# Seminar notes: a three-helix minibinder on the DjlA N-terminal domain

Our target is the N-terminal domain of the co-chaperone DjlA from a Rhodospirillaceae bacterium.

Target sequence: MIGRLKEFINGSIAEEAAEKFDEHTIAAAALLVEVATVDDDFSAMERKSILNLIRKKLVNDPSLSEELIACAEAEVSGTVQLFGFTTAITSGFSYQERVDLMQALWEVVLVDGKVNPYEDQLLRRIGGLIHVSDHDRGVARKLAQGG

Starting binder sequence: GMTLEEFLREIEGWSEKRKRKLLGYVMHAAEYNPKMEGFTEETLKKISELEDKGKIKEAFEYAYNFLVERYDVDDVEDVFEKALEEYLNQ

Structure prediction before any mutation:
């Protein structure tokens, strides 16, 4: 019963999100959540950082940011979809939007200042899968570090 | 160092999430090893496809096979062993 209720609630969130957000928007938010939850669930600082990035880059209406992050959280907890998410991103975002996403991903990973080998490799793999050049990935990382 | 068979045996009982994190450590170790040039974009794509399908053992095998085709097996075994040690000591 409890497991069925959780599944039903998650399915309901996914249906609402599909009505409001493009697949590539959900995928971008899911990647932000994925990199933030590598070690543990969200810190409040990480969640705030992702909400700010969502408001700036992924939605026009700030009131939708909480719905999008909730959908992203459900996507990440349900299955592992790195290749699926990156495919949706390349299909839906311009090159510059993908560069901007790389910067946003680095901002999330760098919130607590230290990058572990898994996070570093994950972002390298994402950059390759969404076809952002090595140069622009390096620039995006530098900008996320403040310079 | 540790053979691939020994490595896979050590992690057999791990959760899928732990295995995915360790795979990232292994790939990172190869990418930053001064004797190695890392993975091609095509190899990264294949590894990610295997992971999405839940085929994490096969992802390790694919990464290993890519490396031993290009580098000394002792160096590849060292990469895997040191990545495991680093993960366990984090």

Every structure and every outcome in this talk is computed, not measured: "stronger" and "weaker" are a model's predictions, and no affinity has been tested.

## The stretch from V80 to G84, and the start of the chain

The first design carries D52->S, on the binder's helix 3. Predicted binding of the target by this binder after D52->S deteriorates. In the starting design, the D52 side chain hydrogen-bonds to the target's backbone at L82, F83 and G84, and packs against Q81 and F83. S52 only grazes V80 and F83. Binder residue K17 picks up a hydrogen bond to the backbone of D39, but that doesn't appear to compensate. The likely reason is that serine is shorter and uncharged, so it can't replace what the aspartate does. D52 stays.

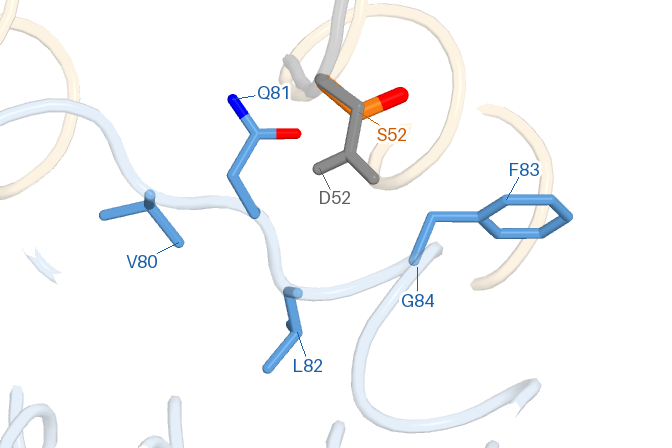
Close-up of D52->S, with the old side chain in gray, the new one in orange and target residues V80, Q81, L82, F83 and G84 in blue. These views use one predicted model apiece and draw its polar contacts as dashes; the text counts only contacts that most of the models share.

Next comes G1->S, in the loop at the very start of the binder. For the G1->S variant, the predicted binding affinity holds steady. Neither the glycine nor the serine makes a lasting contact with the target, so a small polar side chain here probably has nothing to act on. The best design so far is still the starting one.

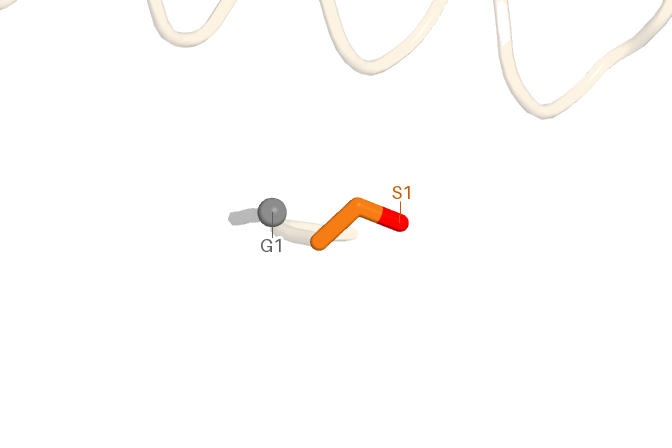
Close-up of G1->S, where no target residue is close enough to be drawn.

## Around R125, V80 and Q121

Now L44->Q, on helix 3, facing the target's R125. L44->Q, applied to this binder, is predicted to yield a binder equivalent to the best design so far. Leucine packs on R125, and so does glutamine, which is of similar size. Elsewhere, binder residue E31 now packs on Q121 and E41 forms a salt bridge with R137, yet the prediction doesn't move. We keep L44.

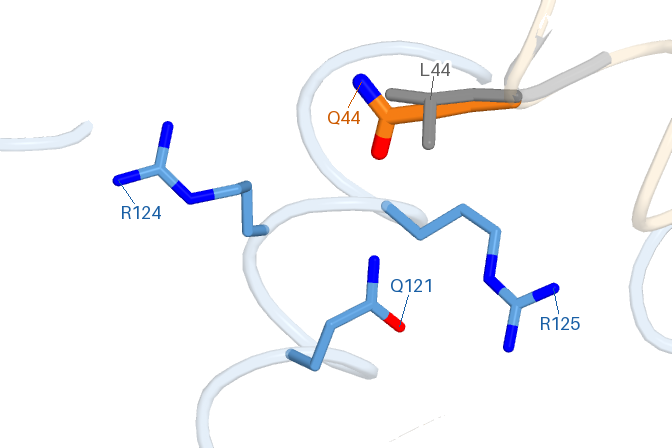
Close-up of L44->Q, with target residues Q121, R124 and R125.

The R20->E variant is built from the same best design, and changes a helix 2 residue that sits over the target's V80. Toward the target, it is predicted to be neither stronger nor weaker. That may look surprising for a full charge reversal. But R20 packs on V80, E20 does too, and V80 has no charge to answer either one. The contact probably depends little on the sign of the charge. R20 stays.

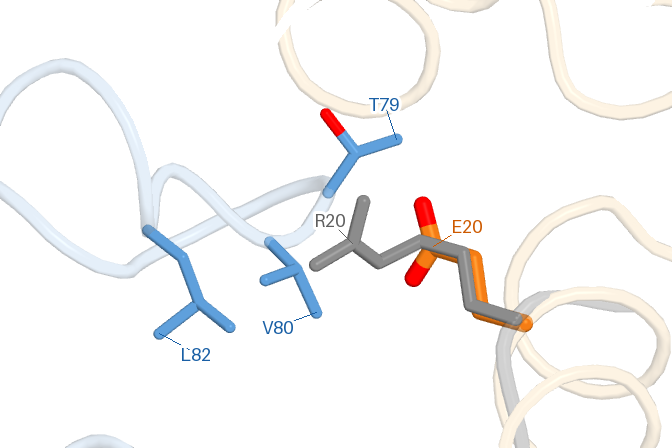
Close-up of R20->E, with target residues T79, V80 and L82.

Staying on helix 2, take M27->K. If this binder is edited by M27->K, it is expected to bind the target much less strongly. M27 packs on the target's Q121. With lysine there, the prediction no longer settles on a reliable placement of the binder, so there are no new contacts to read. One plausible reason is charge: lysine brings a positive charge to a neighborhood that already holds the target's R124 and R125. M27 stays.

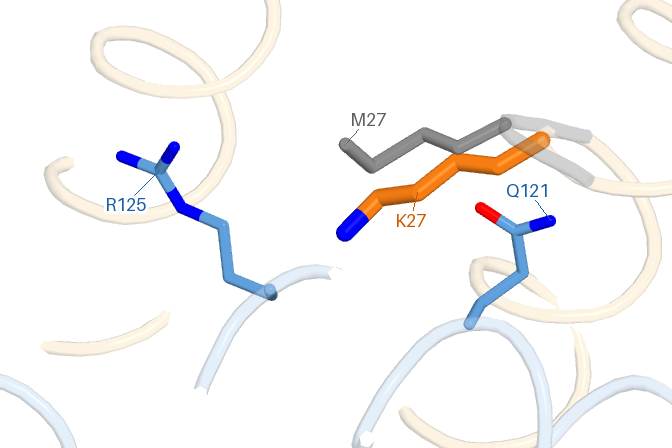
Close-up of M27->K, with target residues Q121 and R125.

I47->V is a much gentler change, on helix 3 at the edge of the contact with R125. Under I47->V, the predicted affinity of this binder does not move. Isoleucine touches R125 only lightly, and valine, slightly smaller and just as nonpolar, does the same. With so little contact to begin with, there is probably little to lose. I47 stays.

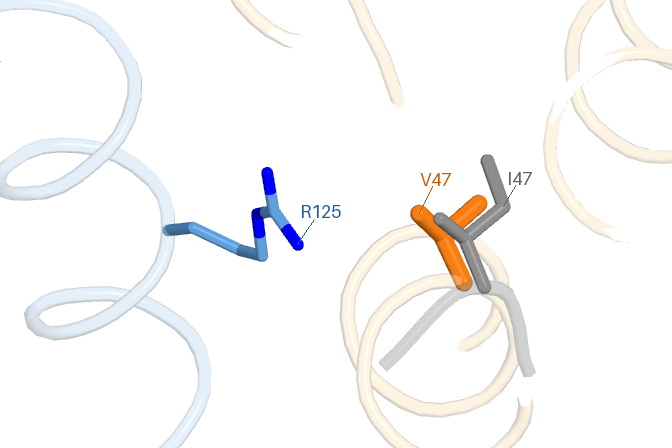
Close-up of I47->V, with target residue R125.

## Helix 2 against V38, P117 and Y118

G24->L puts a bulky side chain on helix 2 where there was none. Predicted binding of the target by this binder after G24->L deteriorates badly. G24 lies lightly against the target's P117, Y118 and Q121. With leucine, the model again finds no placement it can trust. The natural inference is size: a glycine this near the target leaves little room for a larger residue. G24 stays.

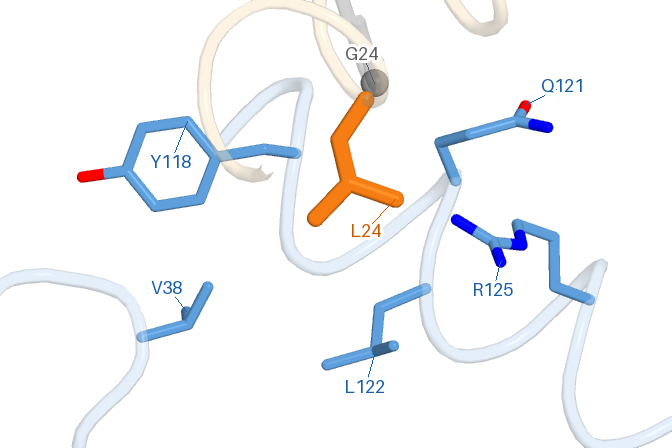
Close-up of G24->L, with target residues V38, Y118, Q121, L122 and R125.

One turn earlier on the same helix is K21->S. For the K21->S variant, the predicted binding affinity declines. The K21 side chain hydrogen-bonds to the backbone of V38 and packs on V38 and Y118. S21 keeps only the packing on Y118, probably because it is too short to reach the rest. Binder residue K17 gains a hydrogen bond to the backbone of T37, while E31 loses its salt bridge with R124, so the loss may not be due to position 21 alone. K21 stays.

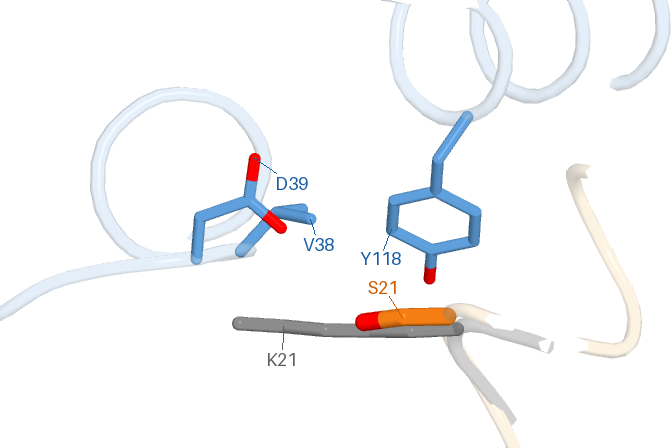
Close-up of K21->S, with target residues V38, D39 and Y118.

K17->D changes the neighbor one turn further back. K17->D, applied to this binder, is predicted to yield a binder equivalent to the best design so far. K17 lightly touches T37 and V38. D17 instead sits near the target's D40, negative beside negative, and binder residue K45 stops packing on L129. Neither change looks helpful, and the contacts don't explain why the prediction holds. Perhaps position 17 is simply too marginal to matter much. K17 stays.

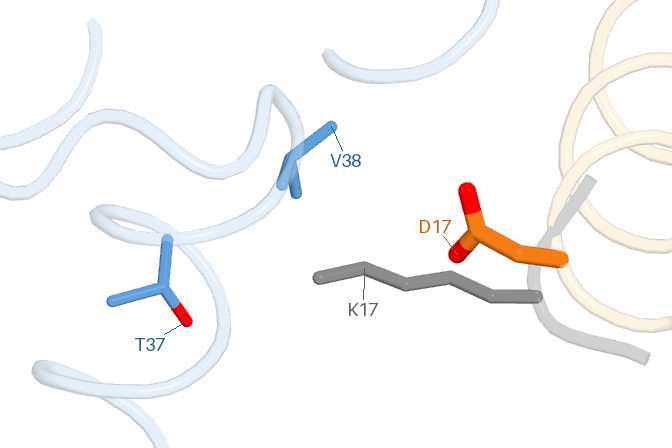
Close-up of K17->D, with target residues T37 and V38.

## Helix 3 over L82, F83 and L129, with helix 2 over D120

The S48->T variant is built from the best design so far, which is still the starting sequence. Toward the target, it is predicted to be the stronger binder. S48 has one contact, a hydrogen bond to R125. T48 keeps that bond and also packs on L82, F83 and L129. Threonine is serine with an extra methyl group, and that small nonpolar addition probably suits these nonpolar neighbors. D52 gives up its hydrogen bond to the backbone of G84, without apparent harm. T48 is carried forward, and everything from here is built on it.

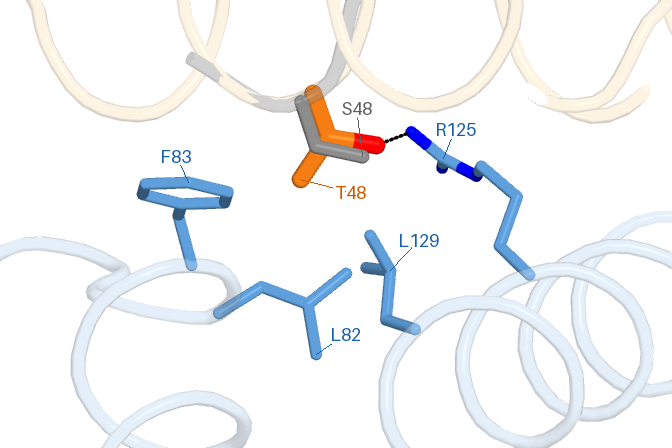
Close-up of S48->T, with target residues L82, F83, R125 and L129.

With T48 in place, we return to position 52 with D52->E. If this binder is edited by D52->E, it is expected to bind the target just as strongly. E52 keeps the side-chain hydrogen bonds to the backbone of L82 and F83, keeps the packing on Q81, L82 and F83, and adds V80. Y32 gains a hydrogen bond to R124, while T48 loses its packing on L129. Set beside the serine at this position, the result suggests that an acidic side chain matters more than its exact length. D52 stays.

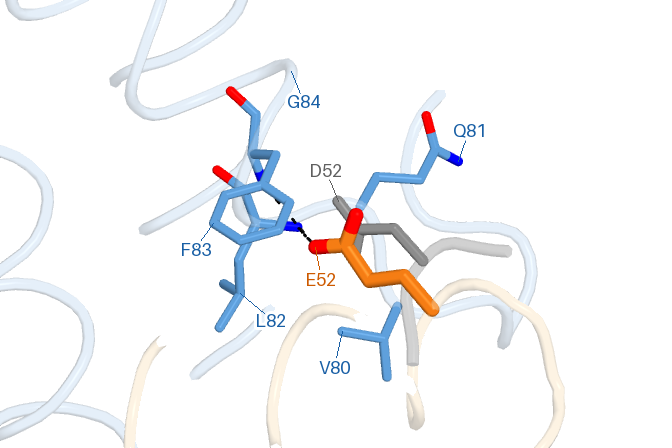
Close-up of D52->E, with target residues V80, Q81, L82, F83 and G84.

H28->S takes us to the middle of helix 2. Under H28->S, the predicted affinity of this binder moves downward. H28 packs on P117, D120 and Q121 and hydrogen-bonds to D120. S28 keeps only the packing on P117. Serine is polar too, but it is much smaller, and probably leaves D120 and Q121 uncovered. H28 stays.

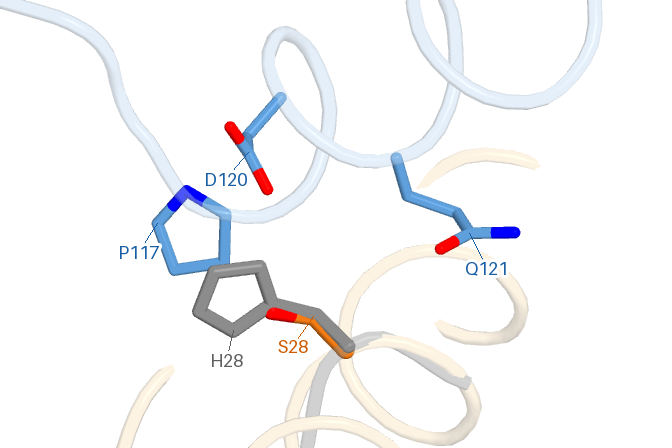
Close-up of H28->S, with target residues P117, D120 and Q121.

If threonine suits position 48, what about something much bigger? That is T48->Y. Predicted binding of the target by this binder after T48->Y deteriorates sharply. T48 fits against L82, F83 and L129 and bonds to R125; with tyrosine, the computed binding position becomes unreliable. The likely problem is bulk, since a large ring has to go where a small side chain was already in close contact. T48 stays.

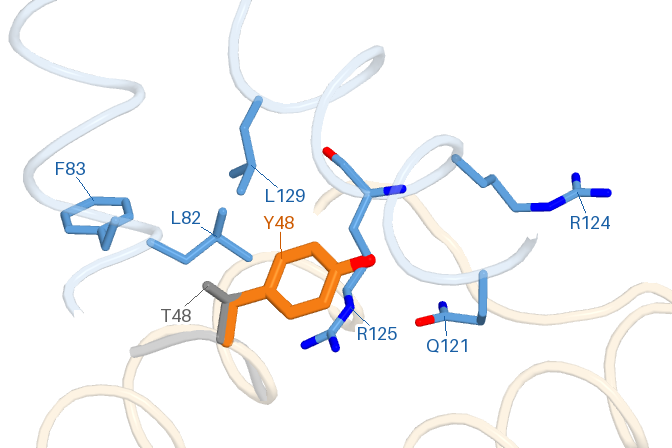
Close-up of T48->Y, laid onto the earlier design's pose, with target residues L82, F83, Q121, R124, R125 and L129.

## Q121, V38, and the stretch from R124 to L129

We revisit position 27 with M27->L. For the M27->L variant, the predicted binding affinity holds steady. L27 packs on Q121, as methionine does, and reaches R125 as well. Around it the changes are mixed: E41 gains a salt bridge with R137 but sits near the like-charged D134, H28 stops packing on Q121, and E31 loses its hydrogen bond there. One nonpolar side chain replaces another, which fits the steady result. M27 stays.

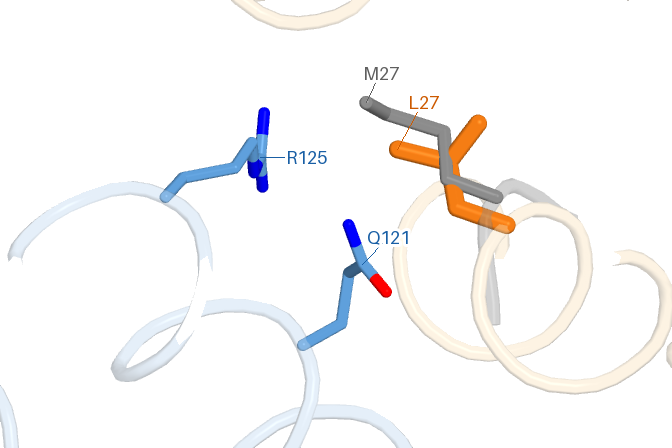
Close-up of M27->L, with target residues Q121 and R125.

Position 21 also gets a second look, with K21->Y. K21->Y, applied to this binder, is predicted to yield a binder equivalent to the best design so far. In the current best, K21 also has a salt bridge with D39. Tyrosine gives that up, but keeps the side-chain hydrogen bond to the backbone of V38 and the packing on V38 and Y118. Reach seems to count for more here than positive charge. K21 stays.

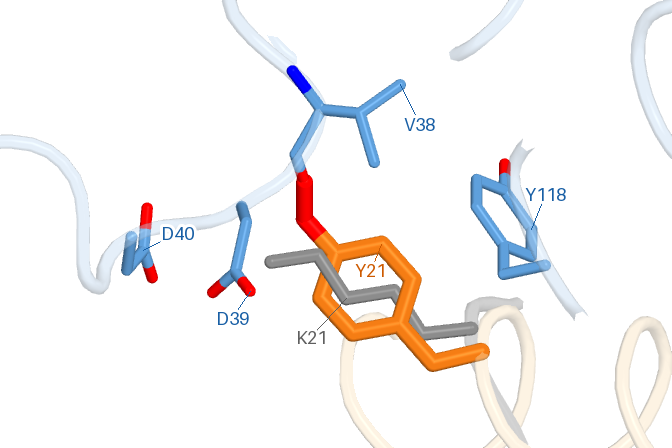
Close-up of K21->Y, with target residues V38, D39, D40 and Y118.

The L44->Y variant is built from the best design so far, the one with T48. Toward the target, it is predicted to be the stronger binder. L44 packs on R125 alone, while Y44 covers R124, R125 and L129. E31 gains packing on Q121, and D52 loses its packing on F83. The probable gain is from a broad aromatic side chain that covers more of the target than leucine or glutamine does. Y44 is carried forward, alongside T48.

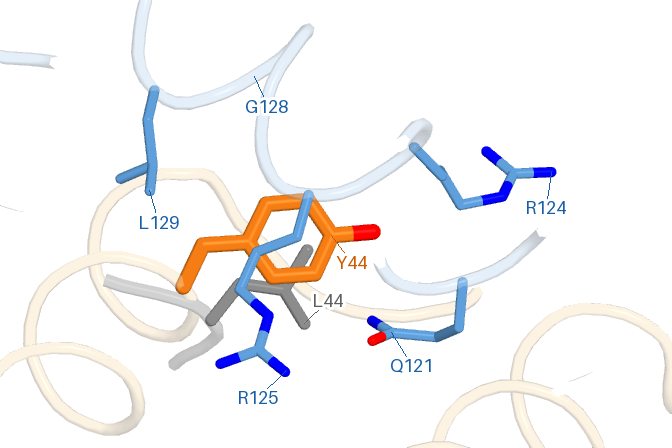
Close-up of L44->Y, with target residues Q121, R124, R125, G128 and L129.

## F83 and D120

E49->I, on helix 3, faces the target's F83. If this binder is edited by E49->I, it is expected to bind the target more strongly. The contact list doesn't change: glutamate packs on F83, and so does isoleucine. What changes is the character of the contact. A nonpolar side chain is probably a better match for a phenylalanine than a charged one. I49 is carried forward, joining T48 and Y44.

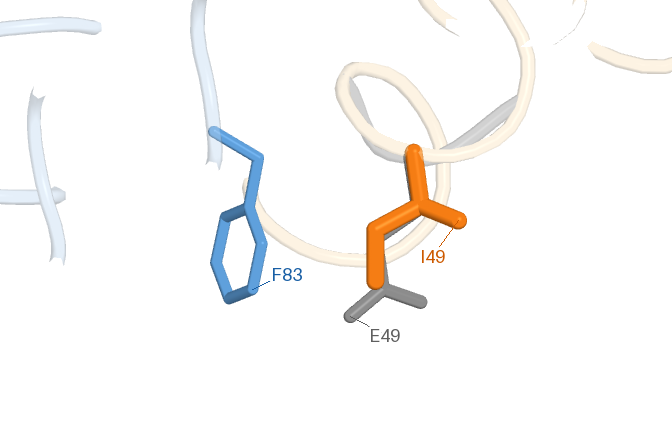
Close-up of E49->I, with target residue F83.

Then Y32->E, on helix 2 beside the target's D120. Under Y32->E, the predicted affinity of this binder does not move. Y32 hydrogen-bonds to D120; E32 loses that bond and places a negative charge near another one. Chemistry alone would suggest a penalty, and the contacts don't explain why none appears. Y32 stays.

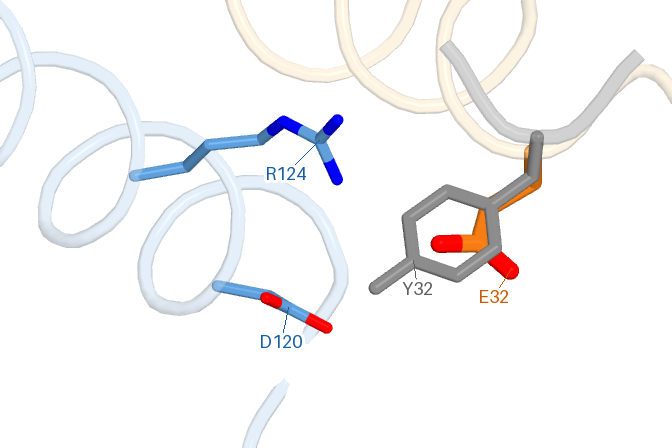
Close-up of Y32->E, with target residues D120 and R124.

## The best design, and what this target wants

The best design overall is the starting binder with S48->T/L44->Y/E49->I, and it is predicted to bind far more strongly than the start.

Final binder sequence: GMTLEEFLREIEGWSEKRKRKLLGYVMHAAEYNPKMEGFTEETYKKITILEDKGKIKEAFEYAYNFLVERYDVDDVEDVFEKALEEYLNQ

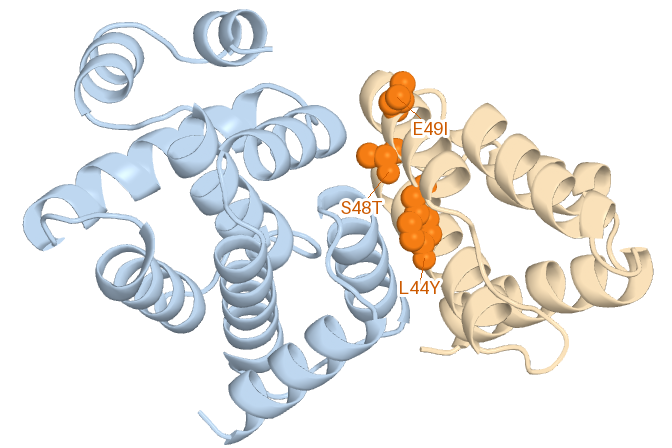
The whole final complex, with the target in pale blue, the binder in pale orange and the side chains that differ from the start as orange spheres.

So what do the predictions favor? On helix 3, they favor a side chain at position 52 that is acidic and can hydrogen-bond to the backbone of L82 and F83; aspartate and glutamate both serve, and serine doesn't. At 48 they favor something small with a methyl group, such as threonine, and not a tyrosine. At 44 they favor a broad aromatic over R125 and L129, and at 49 a nonpolar residue against F83.

On helix 2, position 21 wants a side chain long enough to reach V38 while resting on Y118, whether lysine or tyrosine. Position 27 wants a nonpolar residue over Q121, and lysine is best avoided. Position 28 does better with histidine, which covers P117, D120 and Q121, than with serine. Position 24 is best left as glycine, at least rather than leucine.

Positions 1, 17, 20, 32 and 47 tolerate the single changes tried here, so they are less promising places to look for gains. Y25, E31, E41, K45 and E51 also touch the target in the final model, but none of them was varied, so their importance remains open.